The target is the sulfurtransferase TusA from Hyphomicrobiales.

Target sequence: MTDETALDLDLSGLKCPLPVLRTAKALRGLPEGARLRVSCTDPMAAIDIPNLVRETGDRLDATERDGPLLRFTIRRGGAGPDPAG

Starting nanobody, numbered sequentially along the chain: QVQLVESGGGLVQTGDSLRLSCAASGRTSSLRAMGWFRQAPGKERELVAAILLRLGLTYYADFAKGRFTISRDNAKNMLYLRMSSLKPEDTAVYYCAALTSYYFEDDESEWDYWGQGTQVTVSS

A model of the two together, with the target as the first chain:
């Protein structure tokens, strides 16, 4: 528990569009430089999560696949969403 | 920089269908999501449906699933909400809204641009 900026998000079993919406919500709450790992089982996530990350301007550091399990490591880049609105 | 204008509201009967339209103009290339909110008398504004423009993914509130369909016409910069099997509890002012980011919640404070609203009244 020494890495305080890493967050794991288990979205297994969720189907489109929930993996994208939950990932975007989690990224919104993270400061610049934080790491988010997302686990998904919806095969559409292999297309949708990289596309989301490109559109948000964050960085996709890794993609792992083990059968139906997909895992994405994302680094929060730039200024995040304005929390005060 | 972005203007949203709703149309298509009116008085209908229980069980009817209605299509709302929202015309977007201005610097629309910056938009990443559009959606519909509604506000019934004495209630807070609530998200009905949204579409993630470049991703093409749609979201529906539970009460809208199976009855409402959000869609858009890219060539005309139009957003639509087709509502079917309308009930008196669907009576509300319906607002078109838009965002420049994919970060959104059902909370109206997250949305950047708003239309004036169009009244939908469903009689029994």
């Amino acid at each position: 528990m020494t890495d305080e900026t890493a967050l794991d998000l288990d979205l297994s079993g969720l189907k489109c569009p929930l993996p994208v919406l939950r990932t975007a919500k989690a990224l919104r709450g993270l400061p610049e430089g934080a790491r988010l790992r997302v686990s998904c089982t919806d095969p559409m996530a292999a297309i949708d999560i990289p596309n989301l990350v490109r559109e948000t301007g964050d960085r996709l550091d890794a993609t792992e696949r083990d059968g139906p399990l997909l895992r994405f490591t994302i680094r929060r880049g730039g200024a995040g969403p304005d929390p005060a609105g | 920089q972005v203007q949203l204008v709703e149309s298509g509201g009116g008085l209908v009967q229980t069980g009817d269908s209605l299509r709302l339209s929202c015309a977007a103009s201005g610097r629309t290339s910056s938009l990443r999501a559009m959606g519909w909110f509604r506000q019934a008398p004495g209630k807070e504004r609530e998200l009905v449906a949204a579409i993630l423009l470049r991703l093409g993914l749609t979201y529906y509130a539970d009460f809208a699933k199976g009855r409402f369909t959000i869609s858009r016409d890219n060539a005309k910069n139009m957003l639509y909400l087709r509502m079917s099997s309308l009930k008196p509890e669907d009576t509300a002012v319906y607002y078109c809204a838009a965002l420049t980011s994919y970060y959104f919640e059902d909370d109206e404070s997250e949305w950047d641009y708003w239309g004036q609203g169009t009244q939908v009244t469903v009689s029994s």

All effects on binding described here, like the structures behind them, are computed predictions and not laboratory measurements.

What do the changes Leu57→Val/Tyr103→Leu/Phe104→Val do to the starting nanobody? Predicted binding is far weaker, so the starting design remains the template, the best design so far and the basis for the next round. In it, Leu57 in the CDR2 loop lies against target Pro17, Val20 and Asp48, while Tyr103 and Phe104 in CDR3 meet target Arg28 and Leu21, respectively. The variant has no reliable placement on TusA. All the replacements are smaller, which suggests that too much contact surface is removed.

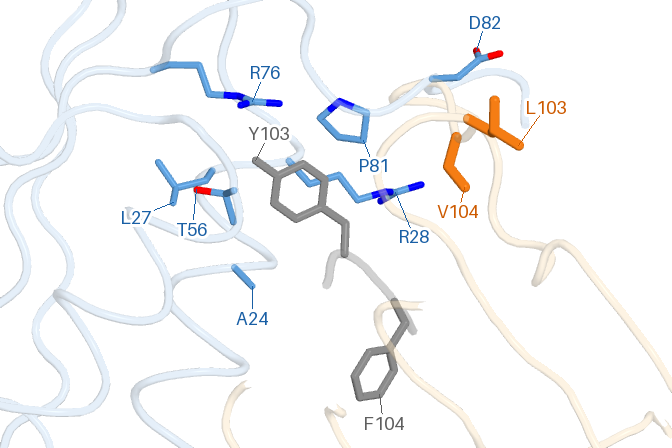
Tyr103→Leu/Phe104→Val is overlaid on the template's pose near target Ala24, Arg28 and Thr56, with old side chains gray, new ones orange and target residues blue. These views use one predicted model apiece and draw its polar contacts as dashes; the description keeps to bonds found in a majority of the models.

How does the binder respond to Leu52→Glu/Thr58→Asp/Tyr59→His, all in CDR2? The set is expected to hurt badly and is dropped. Binder Leu52 rests on target Leu21 in the template, while Thr58 grazes target Pro17 and Tyr59 grazes Leu21. No dependable complex emerges afterward. A plausible reason is that the new carboxylates would have to shed water beside nonpolar side chains that offer nothing in return.

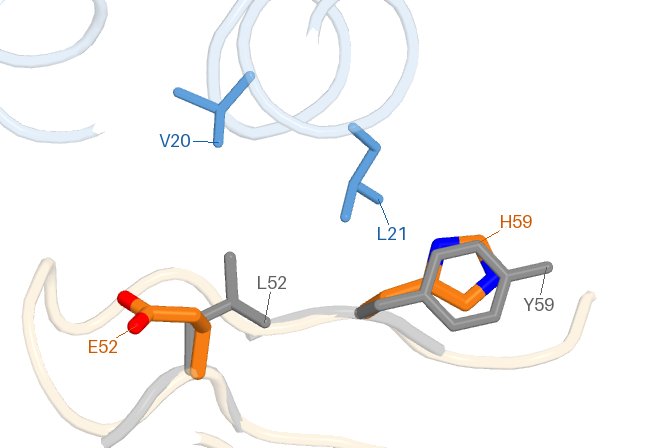
Tyr59→His/Leu52→Glu is overlaid on the template's pose beside target Val20 and Leu21.

What follows from Leu52→Tyr/Leu55→Met/Tyr102→Ile? These changes are predicted to impair binding severely, and the template stands. Beforehand, binder Leu52 contacts target Leu21, binder Leu55 covers target Asn51 and Leu52, and binder Tyr102 leans on target Glu55. The variant's position is uncertain. Since the new residues are still largely hydrophobic, shape probably matters against these helical surfaces as well as greasiness.

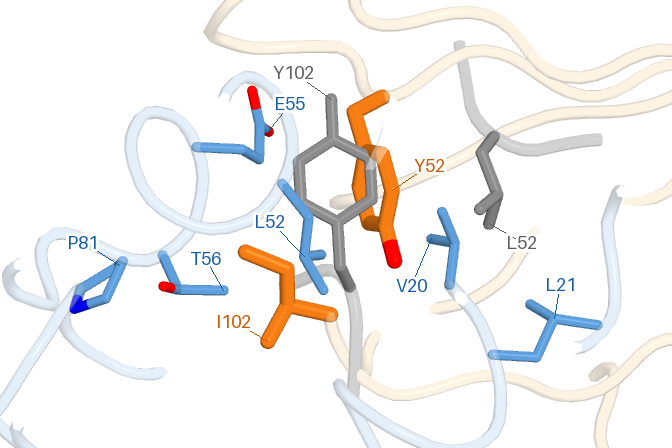
Tyr102→Ile/Leu52→Tyr appears with target Val20, Leu21, Leu52 and Glu55.

What happens with Ser30→Arg/Ala33→Thr/Leu57→Ile? Predicted binding is stronger, and this variant becomes the template. Positions 30 and 33 in CDR1 make no lasting contact with TusA before or after. Ile57 sits against target Pro17, Val20 and Asp48, just as leucine does. Isoleucine branches closer to the backbone and may fit this patch more snugly, but the contacts do not explain the gain, and no single change can claim it.

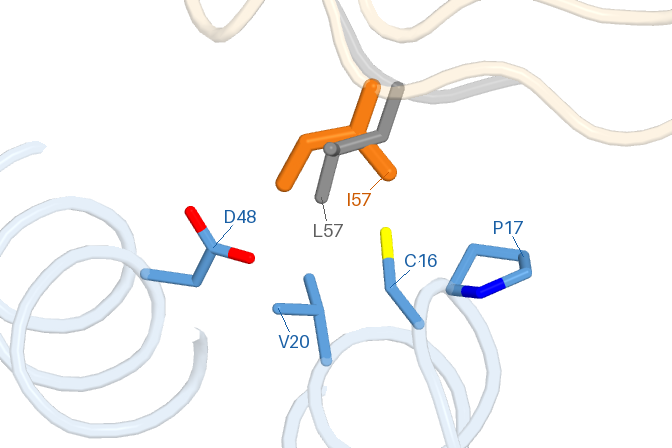
Leu57→Ile is shown among target Cys16, Pro17, Val20 and Asp48.

How does Ile57→Tyr/Tyr103→Gln/Glu105→Tyr compare with the new template? It is predicted to be strongly deleterious and is discarded. In the template, Ile57 occupies the patch around target Val20, Tyr103 lies on target Ala24 and Lys25 and hydrogen-bonds to that lysine, and Glu105 forms a salt bridge with it. The variant cannot be placed with confidence. Crowding at 57, removal of the ring at 103 and loss of the charge at 105 could each contribute.

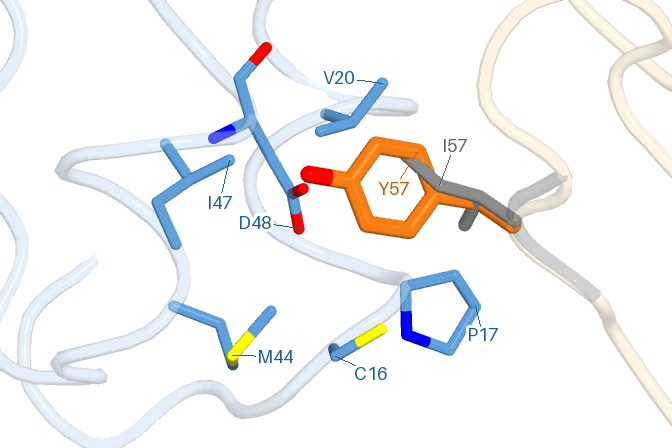
Ile57→Tyr is overlaid on the template's pose near target Pro17, Val20, Met44 and Asp48.

Where does Arg32→Asn/Arg54→Gly/Tyr102→Trp lead? The combination is expected to hurt, so it is not kept. Binder Arg54 packs against target Glu55 and pairs with its charge, whereas glycine hardly reaches it. Trp102 retains the tyrosine's packing on target Leu52, Glu55 and Thr56 but not its hydrogen bond to Glu55. Asn32 gives up a faint contact with target Ala84 and Gly85. Depriving Glu55 of these polar partners is a likely cost.

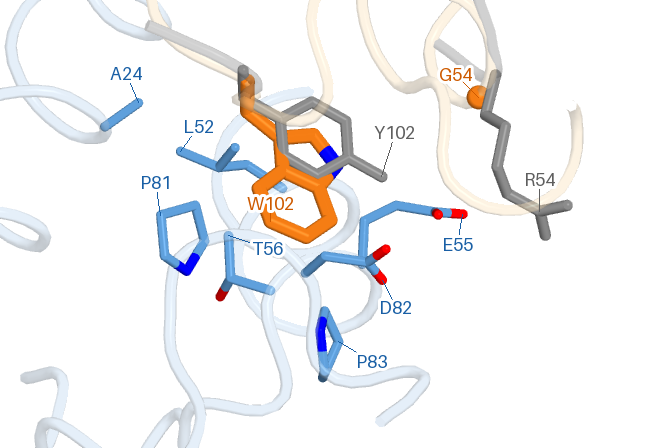
Tyr102→Trp/Arg54→Gly is drawn with target Leu52, Glu55 and Thr56.

What is the effect of Arg30→Asp/Ser101→Asp/Tyr102→Phe? It is predicted to be roughly neutral, and the template stays. Where Ser101 only brushes target Arg28, Asp101 packs against it and forms a salt bridge. Phe102 still covers target Leu52, Glu55 and Thr56 but, lacking a hydroxyl, loses the hydrogen bond to Glu55. Position 30 still has no stable partner. Gain and loss may cancel, or both may be small: a new salt bridge does not guarantee a better design.

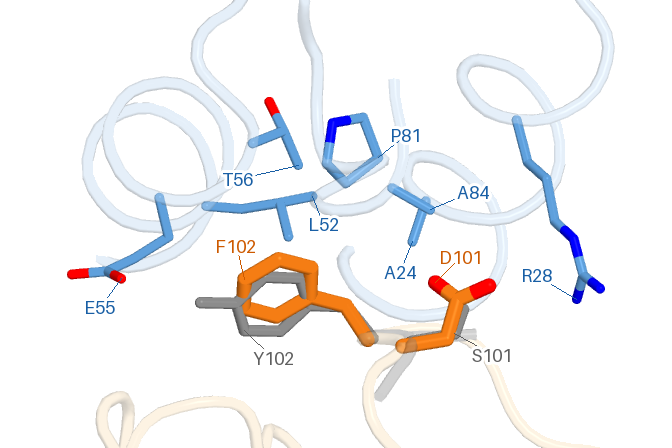
Tyr102→Phe/Ser101→Asp appears beside target Arg28, Leu52, Glu55 and Thr56.

How does the aromatic set Arg54→Tyr/Leu55→Tyr/Tyr102→Phe fare? Predicted binding is much weaker, and the set is dropped. The template's Arg54, Leu55 and Tyr102 converge on target Glu55, with Leu55 also touching target Asn51 and Leu52. The variant finds no well-defined orientation. Because Phe102 also appears in the neutral round just before, suspicion falls on the CDR2 tyrosines, which remove a positive charge and add bulk.

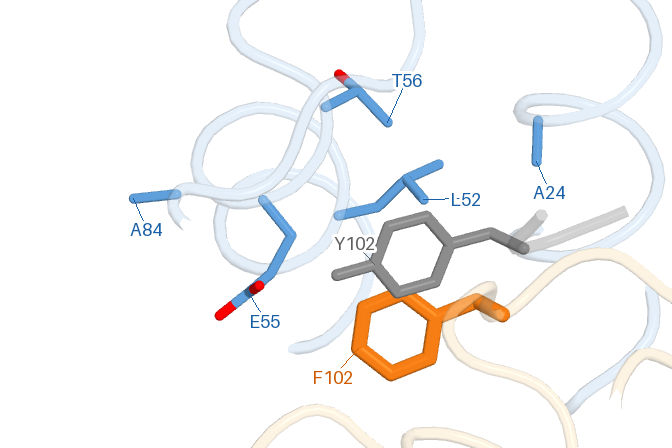
Tyr102→Phe is shown with target Ala24, Leu52, Glu55 and Thr56.

What comes of Arg30→Ser/Ile57→Leu/Glu105→Tyr? This round is predicted to impair binding greatly and leaves the template in place. Arg30 has no stable contact to lose, Ile57 meets target Pro17, Val20 and Asp48, and Glu105 pairs with target Lys25. The variant's contacts cannot be assigned reliably. Ser30 and Leu57 merely restore residues with which the starting design does dock, so replacing the charge at 105 with a bulky ring is the likeliest cause.

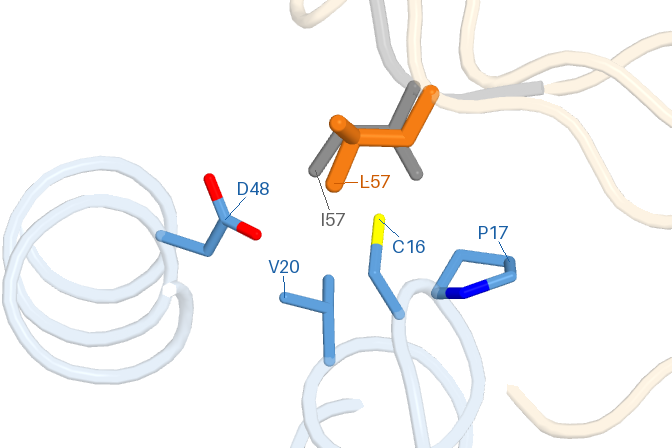
Ile57→Leu is drawn among target Cys16, Pro17, Val20 and Asp48.

What if the template receives Arg30→Tyr/Leu55→Arg/Tyr103→Gln? The changes are expected to hurt a great deal and are set aside. No convincing arrangement replaces the one in which binder Leu55 lies along target Asn51, Leu52 and Glu55, and Tyr103 on target Ala24 and Lys25. Arginine might seem a match for Glu55, but position 55 also faces a leucine and may need to stay nonpolar. Losing the ring at 103 could matter just as much.

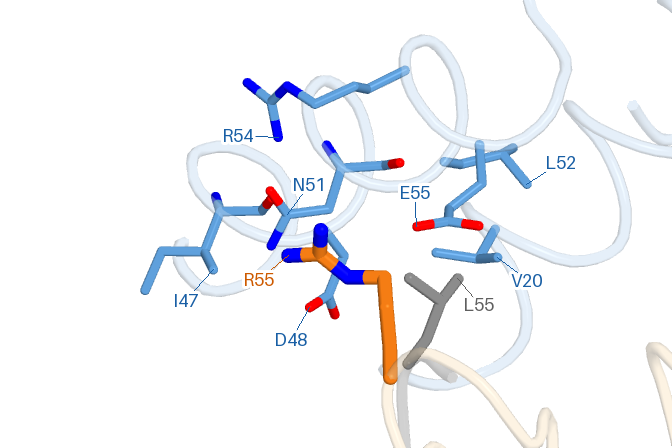
Leu55→Arg is overlaid on the template's pose near target Asp48, Asn51, Leu52 and Glu55.

How does CDR2 take Arg54→Lys/Leu55→Ile/Ile57→Phe? Predicted binding is far weaker, so none of these is carried forward. In the template, Arg54 bridges to target Glu55, Leu55 packs on the same helix, and Ile57 sits by target Pro17 and Val20. Each replacement preserves charge or hydrophobicity, yet the variant has no trustworthy binding mode. The loop seems to depend on the reach and branching of its side chains.

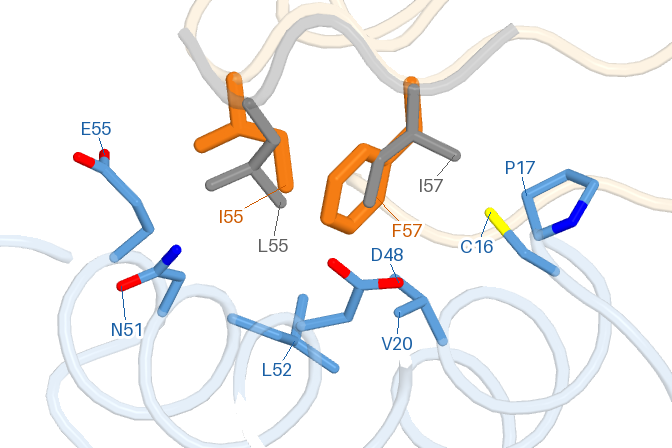
Ile57→Phe/Leu55→Ile appears with target Pro17, Val20, Asp48, Asn51 and Leu52.

What does Ser101→Ala/Tyr103→Arg/Phe104→Trp do in CDR3? It is predicted to be highly deleterious, and the template is retained. Before the changes, Ser101 skims target Arg28, Tyr103 lies on target Ala24 and Lys25, and Phe104 meets target Leu21. Afterward the complex is poorly defined. Arg103 would bring a positive charge toward Lys25 and Arg28, so repulsion is plausible, and tryptophan may be too large at 104.

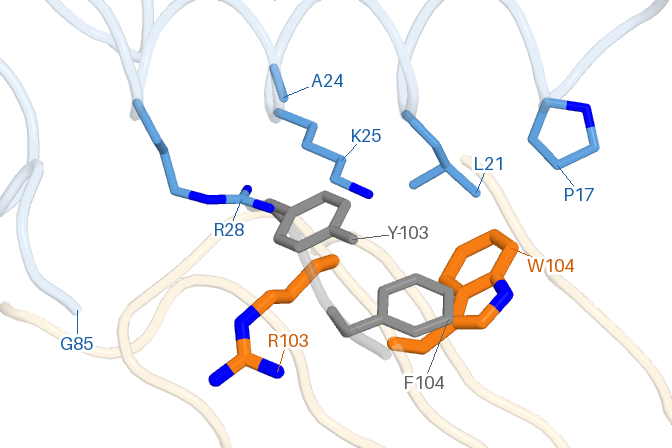
Tyr103→Arg/Phe104→Trp is shown beside target Leu21, Ala24, Lys25 and Arg28.

And what of Ser101→Asn/Tyr102→Thr/Glu105→Leu? Predicted binding is weaker, and the variant is not adopted. Asn101, like serine, only grazes target Arg28. The small Thr102 keeps target Leu52 but loses the tyrosine's contacts with Glu55 and Thr56. Leu105 trades the salt bridge to target Lys25 for packing on target Leu21. Binder Arg32 gains a salt bridge with Glu55, apparently too little to offset the missing ring and acid.

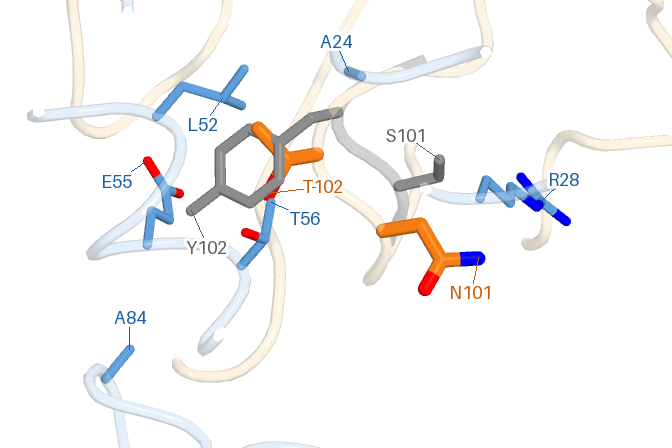
Tyr102→Thr/Ser101→Asn is drawn with target Arg28, Leu52, Glu55 and Thr56.

What results from Leu52→Pro/Tyr59→Trp/Tyr102→Glu? The set is predicted to impair binding sharply and is discarded. In the template, binder Leu52 lightly touches target Val20 and Leu21, Tyr59 rests on target Pro17, and Tyr102 covers target Leu52, Glu55 and Thr56. The variant settles into no clear position. Proline could distort CDR2, tryptophan could crowd Pro17, and Glu102 would face the like charge of Glu55, but this round cannot separate those effects.

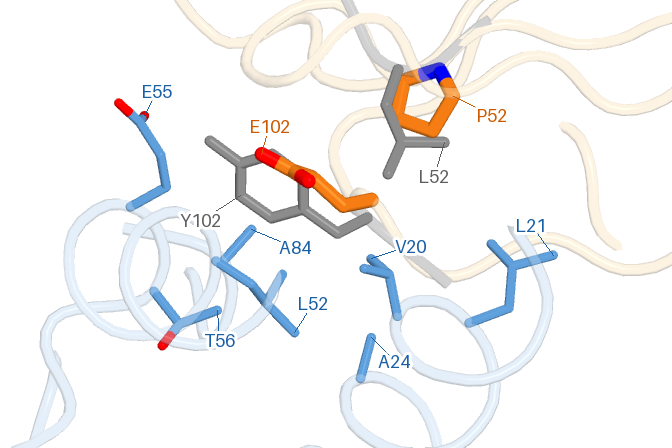
Tyr102→Glu/Leu52→Pro is overlaid on the template's pose near target Val20, Leu21, Leu52 and Glu55.

How does the design fare with Arg32→Lys/Ser101→Ala/Tyr102→Trp? These changes are expected to help, and they enter the template. Lys32 forms a salt bridge with target Asp82, in place of arginine's glancing contact with target Ala84 and Gly85. Ala101 still just brushes target Arg28. Trp102 packs on target Leu52 and Glu55, without the Thr56 contact or the hydrogen bond. The new charge pair and broader ring may both contribute. Trp102 also appears in the weaker variant carrying Asn32 and Gly54, which suggests that those companions account for that loss.

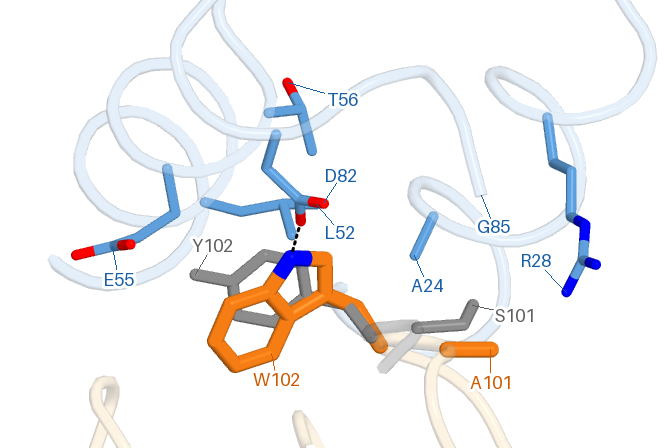
Tyr102→Trp/Ser101→Ala appears with target Arg28, Leu52, Glu55 and Asp82.

What happens when this template takes Ile57→Val/Ala101→Gly/Tyr103→Arg? Predicted binding is much weaker, so the changes are dropped. The template's Tyr103 now stretches across target Leu21, Ala24, Lys25 and Arg28, while Ile57 holds its patch around target Val20. No credible placement emerges for the variant. Arginine again seems ill suited to a basic helix, though valine may also underfill the patch and glycine may loosen CDR3.

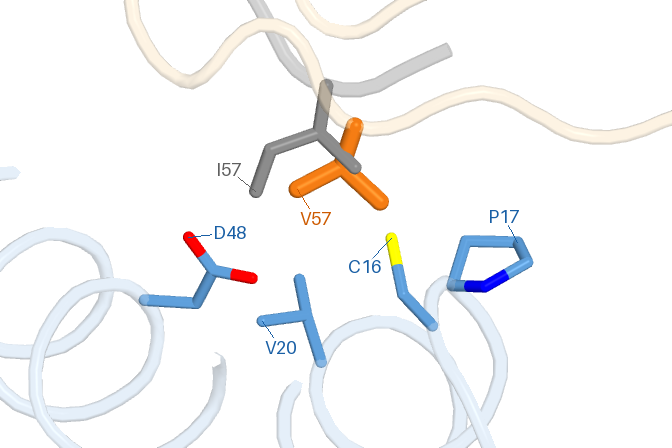
Ile57→Val is shown among target Cys16, Pro17, Val20 and Asp48.

What is the effect of Leu99→Val/Thr100→Glu/Asp106→Glu in CDR3? It is predicted to improve binding, and the variant becomes the template. None of the old residues touches TusA consistently, and neither does Val99 or Glu106. Glu100 makes only marginal contact with target Arg28. Extra negative charge near that basic helix, or a subtle shift in loop shape, might help, but the contacts leave the gain largely unexplained.

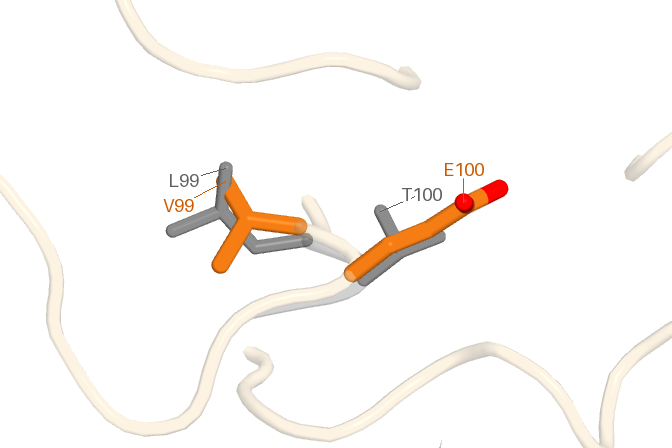
Thr100→Glu/Leu99→Val is shown with no target residue near enough to draw.

Where does Ser29→Glu/Arg30→Tyr/Tyr103→Lys lead? It is predicted to be strongly deleterious and is not kept. Positions 29 and 30 lack stable target contacts in either design. Tyr103 packs along target Leu21, Ala24, Lys25 and Arg28, whereas Lys103 merely skims Leu21 and Arg28, and the salt bridge from binder Glu105 to Lys25 disappears. Binder Lys32 regains a bridge to target Asp82 that the current template lacks, and Phe104 picks up target Pro17, but these do not appear to compensate. The contacts point to position 103 as the main cause.

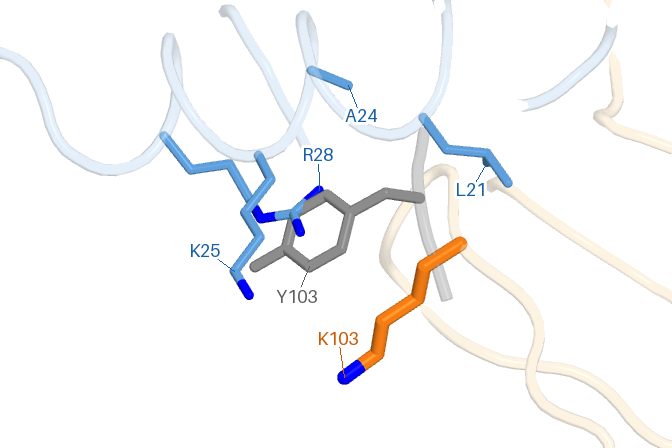
Tyr103→Lys is drawn against target Leu21, Ala24, Lys25 and Arg28.

How does the binder respond to Leu52→Ser/Leu55→Asp/Tyr103→Met? The changes are expected to hurt severely, and the template stands. There, binder Leu52 rests on target Leu21, Leu55 on target Asn51, Leu52 and Glu55, and Tyr103 along the helix bearing target Lys25. The variant has no secure orientation. Serine probably gives up nonpolar packing, aspartate would sit beside the acidic Glu55, and methionine lacks tyrosine's flat face.

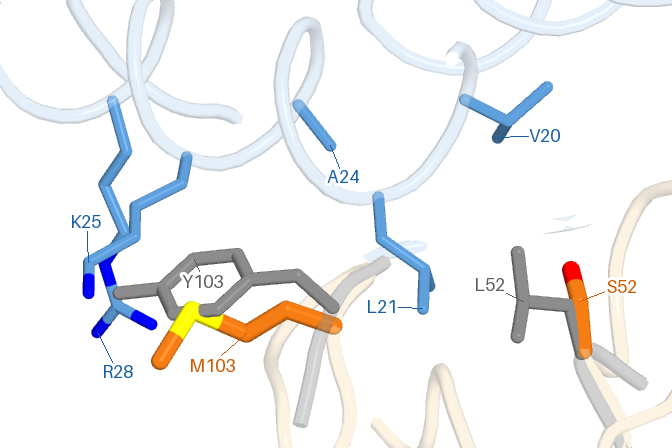
Tyr103→Met/Leu52→Ser is overlaid on the template's pose near target Leu21, Ala24, Lys25 and Arg28.

The best design overall carries Ser30→Arg/Arg32→Lys/Ala33→Thr/Leu57→Ile/Leu99→Val/Thr100→Glu/Ser101→Ala/Tyr102→Trp/Asp106→Glu. Its predicted binding is far stronger than that of the starting nanobody, and its interface is modelled with confidence.

Final sequence: QVQLVESGGGLVQTGDSLRLSCAASGRTSRLKTMGWFRQAPGKERELVAAILLRLGITYYADFAKGRFTISRDNAKNMLYLRMSSLKPEDTAVYYCAAVEAWYFEEDESEWDYWGQGTQVTVSS

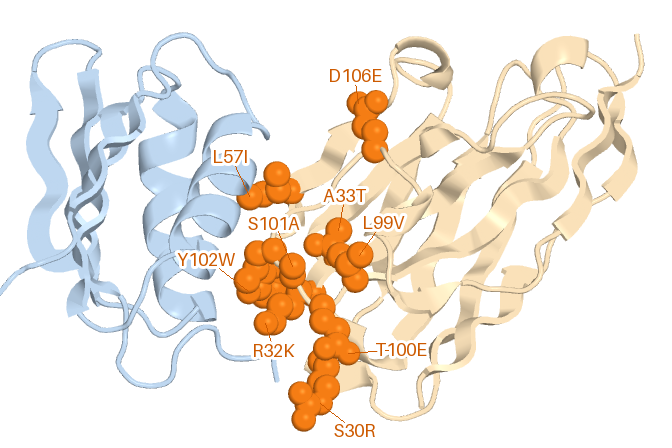
The whole final complex shows the target in pale blue and the binder in pale orange, with side chains that differ from the start as orange spheres.

Against TusA, the predictions favor a binder that grips through CDR2 and CDR3. In CDR2 they favor aliphatic side chains of particular shapes: Leu52 on target Leu21, Leu55 on target Asn51, Leu52 and Glu55, and Ile57 on target Pro17, Val20 and Asp48, with the ring of Tyr59 also on Pro17. In CDR3 they favor aromatics: Trp102 on target Leu52 and Glu55, where tyrosine and phenylalanine also fit, Tyr103 along the target helix from Leu21 to Arg28, and Phe104 on Leu21. Complementary charges complete the interface, with binder Arg54 facing target Glu55 and binder Glu105 facing target Lys25.

The predictions disfavor a positive or nonaromatic residue at binder position 103, a small or acidic one at 102, replacement of the leucines at 52 and 55, valine or a ring at 57, and loss of the charge at 54 or 105. Because the changes always come in groups, these preferences are inferences. The predicted gains all leave this core's chemistry intact, refining it conservatively or altering the residues around it.